# Mutating an antibody Fv against hydroxyisourate hydrolase

Target, hydroxyisourate hydrolase: MSAGLTTHVLDTSQEGPASGVEVTLQRVDRSGETETLTAGTTNDDGRLDEPLLGPDEMESGTYQLVFDVGRYYRDGPGGSSFLETVPVRFVIDEPDEQYHVPLLLSPGGYTTYRGS

Starting Fv: VH: QVQLQQSDAELVKPGASVKISCKASGYSFTDFPIHWAKQKPEQGLEWIGYINWDNGKTKYNEKFKGKATLTADKSSSTAYMQLNSLTSEDSAVYFCKRGFLGHWGQGTTLTVSS VL: DIQMTQSPASLSVSVGETVTITCRASENVAKRLAWYQQKQGKSPQLLVYAGYKLQDGVPSRFSGSGSGTQYSLKINSLQSEDFGSYYCQHSGLYRLTFGGGTRLEIK

The two are predicted to dock like this:
């Protein structure tokens, strides 16, 4: 696997991928200020059609993924949500490596981790 | 809160050199690269190059190799662009900007006239 | 090198009209495409990124669309403050590429 940054959103309450989730990638400075780098919407497999960072875009630093899960849940059959946004802040120290940062959703919580 | 403050307008003679500054505040200076762009009146924006503090890289648009030199001073949180061997074709507004989509400086007008 | 062809180069239009500006890339830019507005004497201001996403604070009359090599910026119901220049930008491999610009003028 080449270097890059990817994600995958799964909805455990529906036992499958979460389609239509807006995902924003930000770079974060030491004072906590953010700069938006890119965004995307998850496809039918719960993935983005393009990586959030390609191999040539990888740099060391602090990053944040922001998942708009509130809109995802309100567009679903229930029409409401407890979670609005899920920020996942993480560090890239080895820009030559692959970083996969999935999100496992349920209505009342989430799990994130560095996957493979 | 992120601010990029560029140096004042310059009036210089052909053949001289000039050093334009871009002082960063409101963020960690070394966390984001600084890009530079040129804009002549009635013409579009032209990318000059960048300086990336984290890995020490610079990269230049081929058109500006030998014309522009990008440096920075960490102690003053200031990036610099030096333009050499100035001609009237170098008269333009020059911008610094943070990252790919980041904030722009206010621009520095350079006038090269005899 | 990626080449960005922006059209039209200029438009003369009235307040209230709808405008579409296009940007064609020489190869797939994978939605690494932004739109900027520049008022005379000012620095460029980000309107749209990722081909479609509005920057915070940008009025909803602006919209971006497109994928691959073809991208568009649409301005519905032009306001007097929308006149100025517009640029598309591709970013990748730590370089920036700008379209040639579109000057939007009052008819």
């Amino acid at each position: 696997m080449s270097a890059g940054l990817t994600t995958h959103v799964l909805d455990t309450s529906q036992e499958g991928p979460a389609s239509g989730v807006e995902v924003t990638l930000q770079r974060v400075d030491r004072s906590g200020e953010t700069e938006t780098l890119t965004a995307g919407t998850t496809n039918d497999d719960g993935r983005l059609d393009e990586p959030l960072l390609g191999p040539d875009e990888m740099e060391s630093g602090t990053y944040q993924l922001v998942f708009d899960v509130g809109r995802y849940y309100r567009d679903g059959p229930g029409g409401s949500s407890f979670l609005e946004t899920v920020p996942v802040r993480f560090v890239i120290d080895e820009p030559d490596e692959q970083y996969h940062v999935p999100l496992l959703l349920s209505p009342g919580g989430y799990t994130t981790y560095r996957g493979s | 809160q992120v601010q990029l403050q560029q140096s004042d307008a310059e009036l210089v003679k052909p053949g001289a050199s000039v050093k334009i500054s871009c002082k960063a505040s409101g963020y960690s200076f070394t966390d984001f690269p600084i890009h530079w762009a040129k804009q002549k009146p009635e013409q579009g924006l032209e990318w000059i190059g960048y300086i990336n503090w984290d890995n020490g890289k610079t990269k230049y648009n081929e058109k500006f190799k030998g014309k522009a030199t990008l440096t920075a001073d960490k102690s003053s949180s200031t990036a610099y662009m030096q333009l050499n061997s100035l001609t009237s074709e170098d008269s333009a507004v020059y911008f610094c900007k943070r990252g790919f989509l980041g904030h722009w400086g206010q621009g520095t007008t350079l006038t090269v006239s005899s | 090198d990626i080449q960005m062809t922006q059209s039209p180069a200029s438009l003369s239009v009235s307040v209230g009209e709808t405008v579409t500006i296009t940007c064609r890339a020489s190869e797939n830019v994978a939605k690494r495409l932004a739109w900027y507005q520049q008022k005379q004497g000012k620095s460029p201001q980000l309107l749209v990124y990722a081909g479609y996403k509005l920057q915070d604070g940008v009025p909803s009359r602006f919209s971006g669309s497109g994928s691959g090599t073809q991208y568009s910026l649409k301005i519905n119901s032009l306001q007097s403050e929308d006149f100025g220049s517009y640029y598309c930008q591709h970013s990748g491999l730590y370089r920036l590429t700008f379209g040639g610009g579109t000057r939007l003028e009052i008819k």

The site spans target strands carrying Glu22, Arg27, Asp29, Glu33 and Glu35 to Thr41, a turn at Arg30, and a loop from Glu50 to Glu59. It is largely acidic, with an uncharged stretch around Leu37 and Ala39.

Numbering is sequential along each chain, and antibody residues are marked VH or VL. All structures and outcomes here are computed, not measured. Each candidate is compared with the parent sequence, the best design at that point.

## The rim of the site and CDR-H1

The first candidate, VH F32Y with VL Y49R/Y94L, underperforms in silico. In the parent sequence, VH Phe32 rests against target Arg27, Asp29 and Glu35, while VL Tyr49 covers target Thr36 and Thr38. VL Tyr94 lies along target Asp56 and Glu59, hydrogen-bonding to the latter. The mutant has no reliable pose, and the loss cannot be assigned to any one mutation.

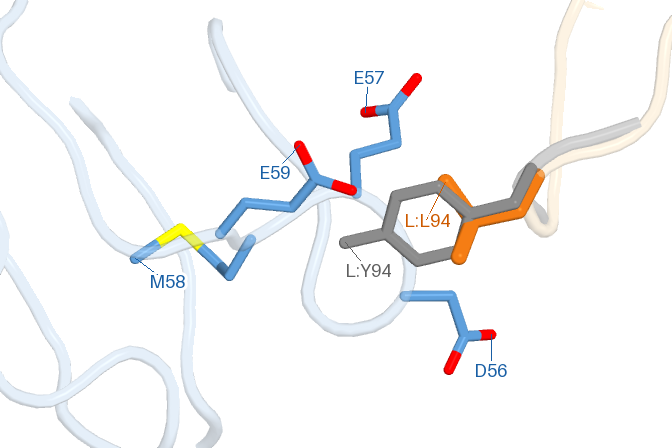
VL Y94L is laid onto the parent pose near target Asp56 to Glu59, with the old side chain gray, the new one orange and target residues blue. Only one of the repeated predictions is pictured each time, with dashes for its possible hydrogen bonds; a bond that most other predictions lack is treated as absent in the text.

With VL L93G, computed binding goes down. VL Leu93 had leaned on target Asp56, and the mutant cannot be placed confidently. Glycine removes that side chain and may loosen CDR-L3, apparently without compensation in this sequence.

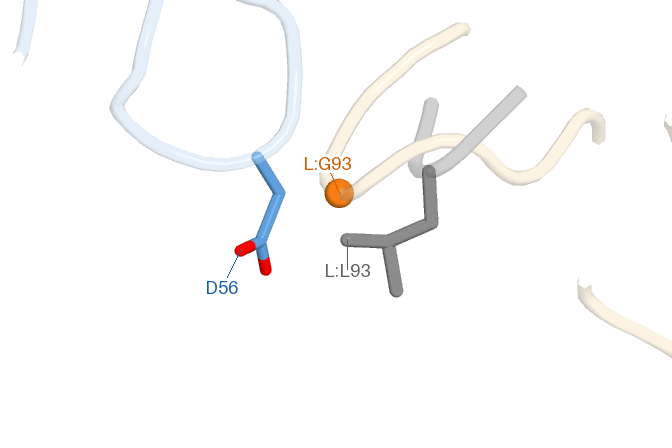
VL L93G is shown beside target Asp56.

VH T30W/N52K with VL Y52L also underperforms in silico. VH Thr30 only grazed target Arg30, but VH Asn52 hydrogen-bonded to target Glu59. VL Tyr52 hydrogen-bonded to target Glu22 while covering Gly40. Leucine lacks the hydroxyl for that bond, which is one possible cause, though the new pose is uncertain.

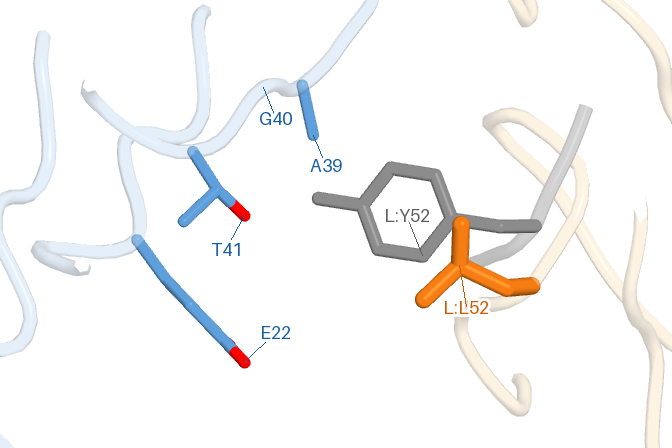
VL Y52L appears with target Glu22, Ala39, Gly40 and Thr41.

For VH Y27F/F32L with VL Y52I, computed binding falls. VH Tyr27 had little contact with target Asp29, whereas the VH Phe32 and VL Tyr52 rings lay against the strands. Branched aliphatic side chains may cover those surfaces less well, but no dependable pose confirms it.

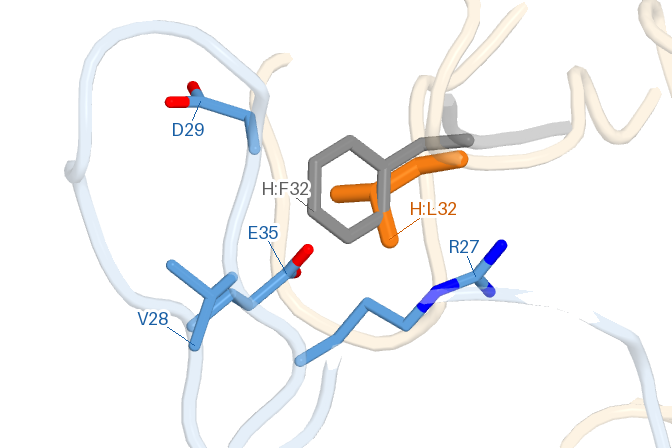
VH F32L is drawn with target Arg27, Val28, Asp29 and Glu35.

VH Y27W outperforms the parent sequence in silico and is carried forward. The tyrosine brushed target Asp29, and the tryptophan makes no persistent target contact. However, VH Arg98 gains a salt bridge to target Asp29, so the larger ring may act indirectly by adjusting the neighbouring loops.

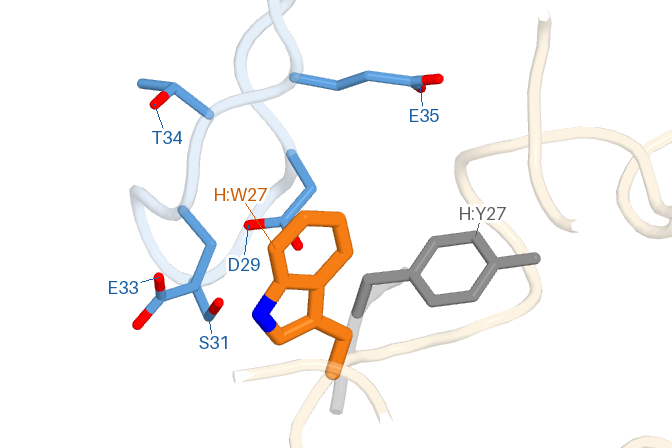
VH Y27W is shown near target Asp29, Ser31, Glu33, Thr34 and Glu35.

## The light-chain face

VH S28A with VL R32Y/L93R sends computed binding far down. VH Ser28 was only marginally touching target Asp29 and Arg30, and VL Leu93 sat against target Asp56. VL Arg32 hydrogen-bonded to the target backbone at Pro51 and Leu52 and paired with Glu57. Tyrosine cannot supply that combination of charge and hydrogen-bond donors. This makes R32Y a plausible cause, although it is not tested alone and the pose is unresolved.

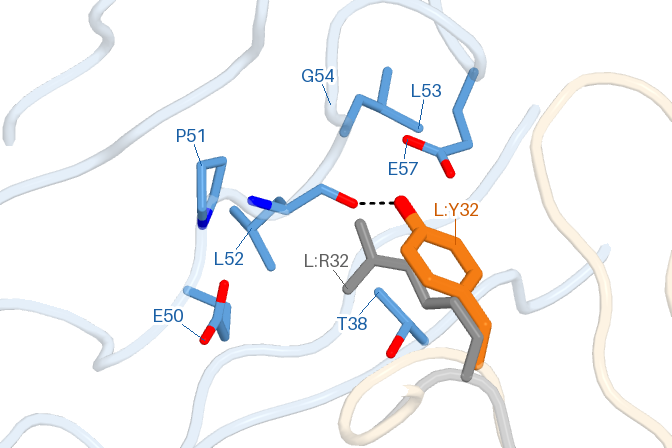
VL R32Y appears among target Thr38, Glu50 to Gly54, and Glu57.

VL A50F underperforms in silico by a wide margin. The alanine methyl fits against target Ala39, and with phenylalanine no credible pose emerges. There is probably too little room for a ring.

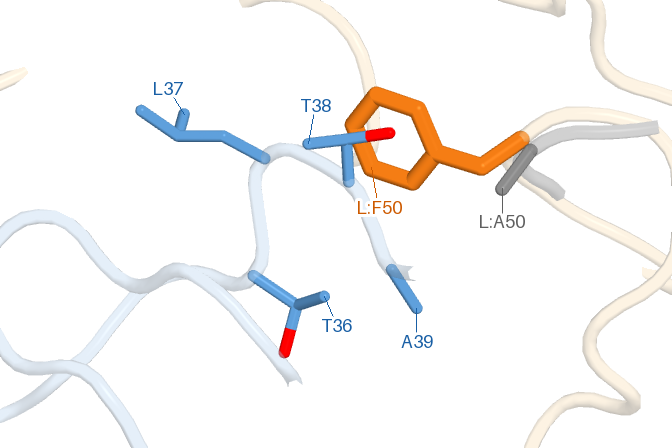
VL A50F is laid onto the parent pose beside target Thr36 to Ala39.

With VL L96A, computed binding goes up, and this candidate becomes the parent sequence. Neither leucine nor alanine touches the target consistently, and the salt bridge from VH Arg98 to target Asp29 disappears. The contacts do not explain the gain.

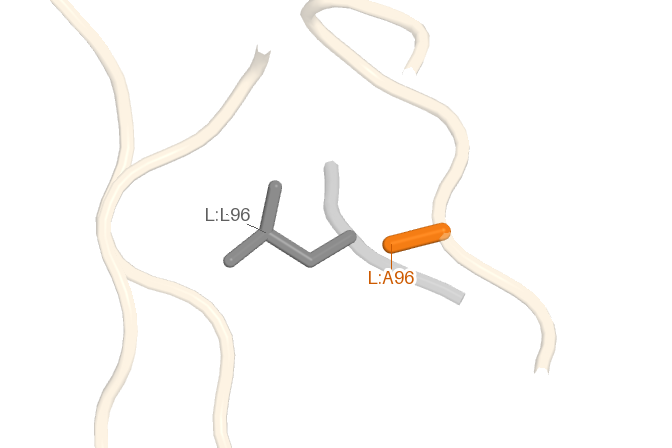
VL L96A is shown with no target residue close enough to draw.

## The CDR3 loops and their neighbours

VH F100L leaves computed binding essentially unchanged and is not kept. Phenylalanine lay against target Leu37 and Glu57, whereas the leucine residue makes a backbone hydrogen bond to target Glu35. VL Lys53 also loses its packing against target Glu22. The gains and losses may roughly cancel.

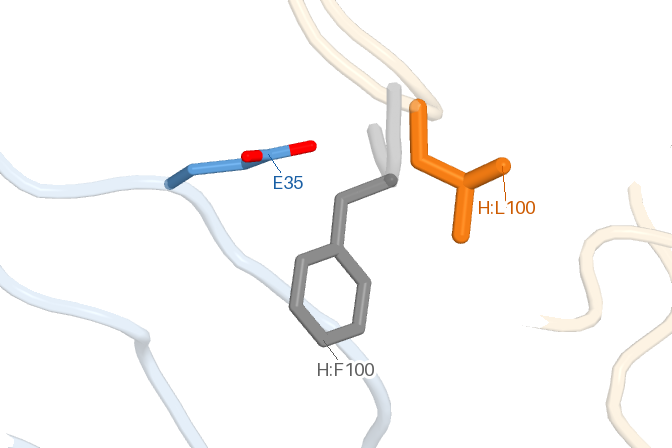
VH F100L is shown near target Glu35, with the old binder laid onto the new pose.

VL G92R lowers computed binding sharply. Like the glycine, the arginine only skims target Glu57, so its charge finds no salt bridge in this candidate. VL Leu93 gains contact with target Asp56, while VH Asp31 comes close to the like-charged target Asp29. These shifts do not clearly account for so large a drop.

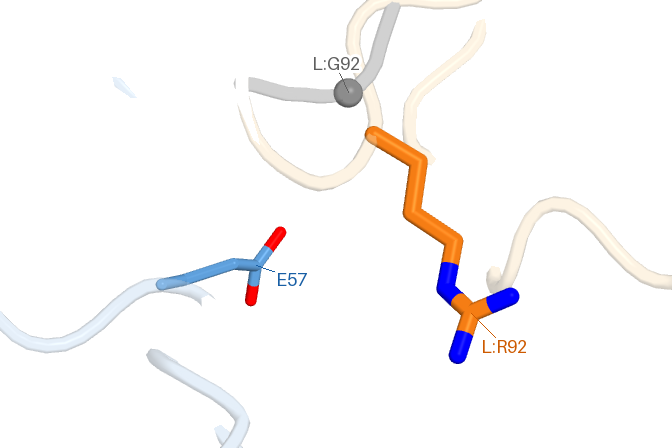
VL G92R is drawn beside target Glu57.

VL L93G, now on the current parent sequence, underperforms in silico. Here the leucine rested on target Glu57 and Glu59, and glycine hardly reaches Asp56 and Glu57. VL Lys53 loses packing with target Glu22, and VH Asp31 again nears target Asp29. The likely cost is packing given up with nothing in return.

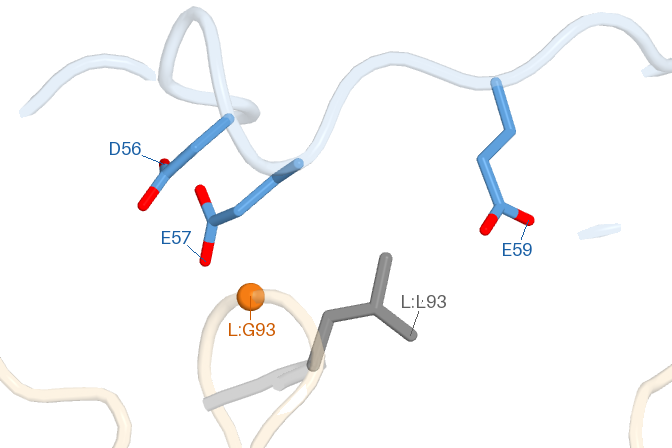
VL L93G appears with target Asp56, Glu57 and Glu59.

With VH R98P, computed binding drops steeply. The salt bridge to target Glu35 is lost, proline holds no lasting contact, and the Fv shifts on the target. Both the missing charge and proline's restriction of the CDR-H3 backbone could contribute.

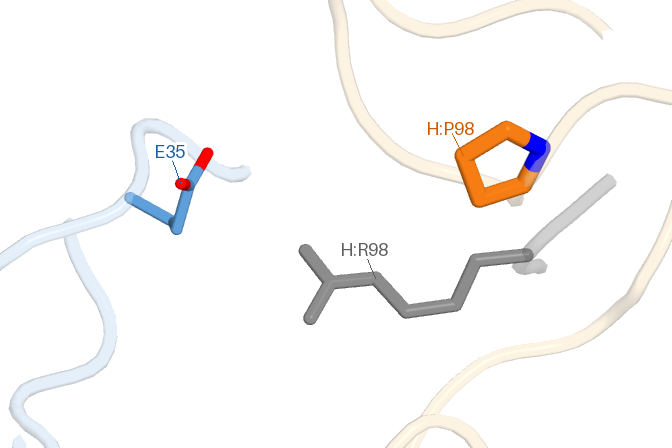
VH R98P is shown next to target Glu35.

VH D31F performs about level with the parent sequence in silico and is not retained. Aspartate grazed target Arg27, and phenylalanine grazes target Asp29. Such light contact may explain why a large chemical change matters so little.

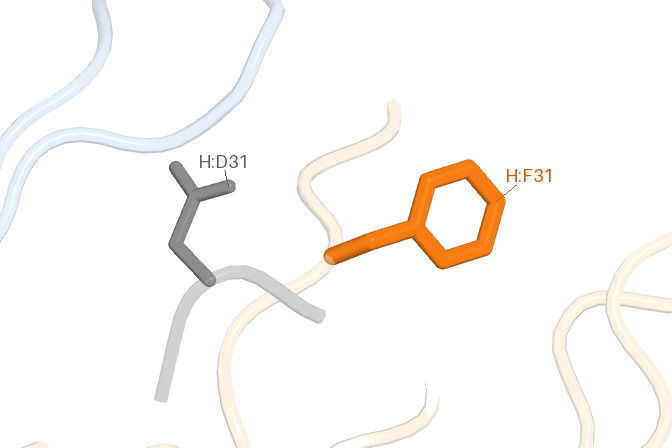
VH D31F is shown with the old binder laid onto the new pose and no target residue near enough to draw.

VH F100L with VL G92R/L93G far outperforms the parent sequence in silico, and all three mutations are carried forward. VL Arg92 forms a salt bridge with target Asp56, where glycine had only skimmed Glu57. VL Gly93 trades leucine's packing on target Glu57 and Glu59 for a backbone hydrogen bond to Glu57, and VL Tyr94 gains a hydrogen bond to that residue's backbone. VH Leu100 again exchanges packing on target Leu37 and Glu57 for a backbone bond to Glu35.

None of these mutations helped alone on the same parent. One reading is that glycine at VL 93 lets the loop bend so that the adjacent arginine reaches its partner, repaying the lost packing. The share due to VH F100L cannot be separated.

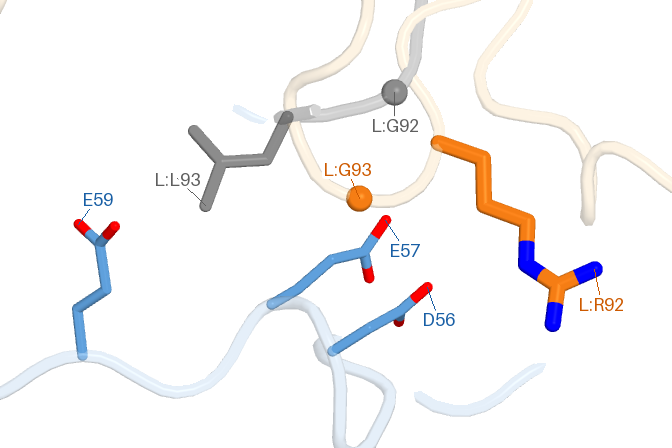
VL G92R/L93G is drawn with target Asp56, Glu57 and Glu59.

## Contacts with the target's glutamates

VH Y50P/R98T with VL Y52L underperforms heavily in silico. VH Tyr50 only brushed target Glu59, but VH Arg98 was now paired with target Glu33, and VL Tyr52 bonded to target Glu22 while covering Gly40. The replacements remove the charge and the hydroxyl behind those bonds, and proline may distort CDR-H2. No trustworthy pose results, and the effects cannot be told apart.

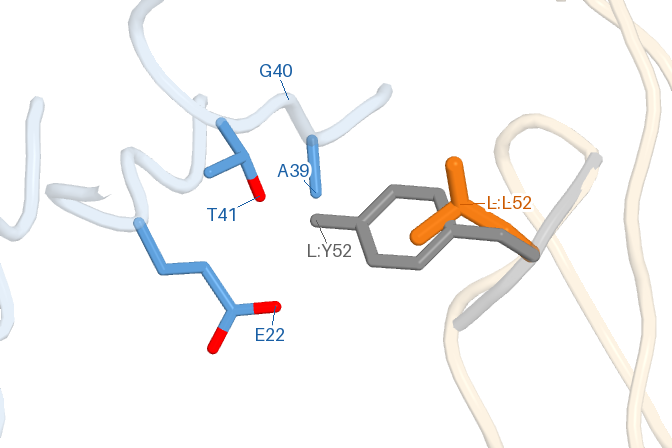
VL Y52L is laid onto the parent pose near target Glu22, Ala39, Gly40 and Thr41.

With VL S91A, computed binding goes down. Serine and alanine both make only glancing contact with target Glu57, so the contacts offer no explanation. The hydroxyl might help shape CDR-L3.

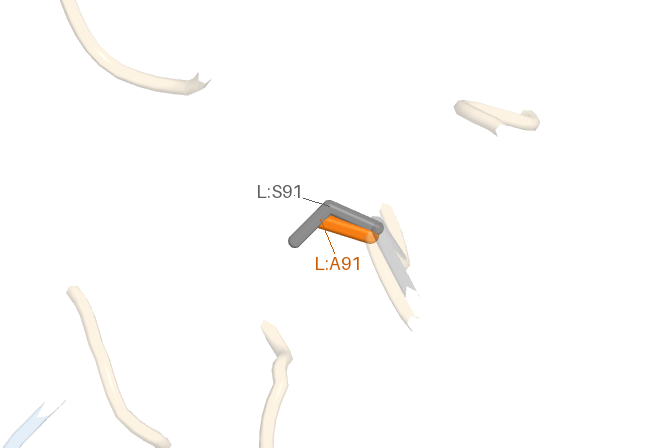
VL S91A is shown with no target residue within drawing range.

## The whole interface

The best design carries VH Y27W/F100L and VL G92R/L93G/L96A. It far outperforms the starting Fv in silico, and its interface is predicted with confidence.

Final Fv: VH: QVQLQQSDAELVKPGASVKISCKASGWSFTDFPIHWAKQKPEQGLEWIGYINWDNGKTKYNEKFKGKATLTADKSSSTAYMQLNSLTSEDSAVYFCKRGLLGHWGQGTTLTVSS VL: DIQMTQSPASLSVSVGETVTITCRASENVAKRLAWYQQKQGKSPQLLVYAGYKLQDGVPSRFSGSGSGTQYSLKINSLQSEDFGSYYCQHSRGYRATFGGGTRLEIK

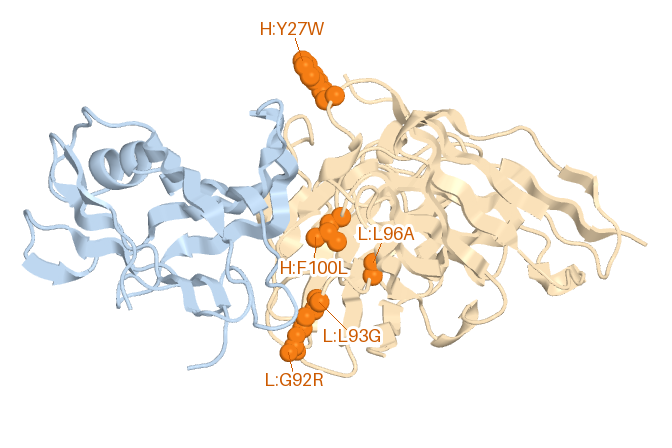
The final complex has the target in pale blue and the binder in pale orange, with side chains that differ from the start as orange spheres.

The predictions favor positive charges placed where they can reach the target's carboxylates: VH Arg98 at Glu33 or Glu35, VL Arg32 at Glu57, VL Lys53 at Glu22 and VL Arg92 at Asp56. That last arginine is favored only in the company of VL Gly93 and VH Leu100, both of which bond to the target through their backbones.

They also favor keeping aromatic rings at VH 32 and VL 49, 52 and 94, although these are changed only in combinations, and a small side chain at VL 50 against target Ala39. VH Trp27 and VL Ala96 appear to help indirectly.

The changes to avoid are bulk at VL 50, proline at VH 98, loss of the VL Ser91 hydroxyl, and either VL G92R or VL L93G on its own.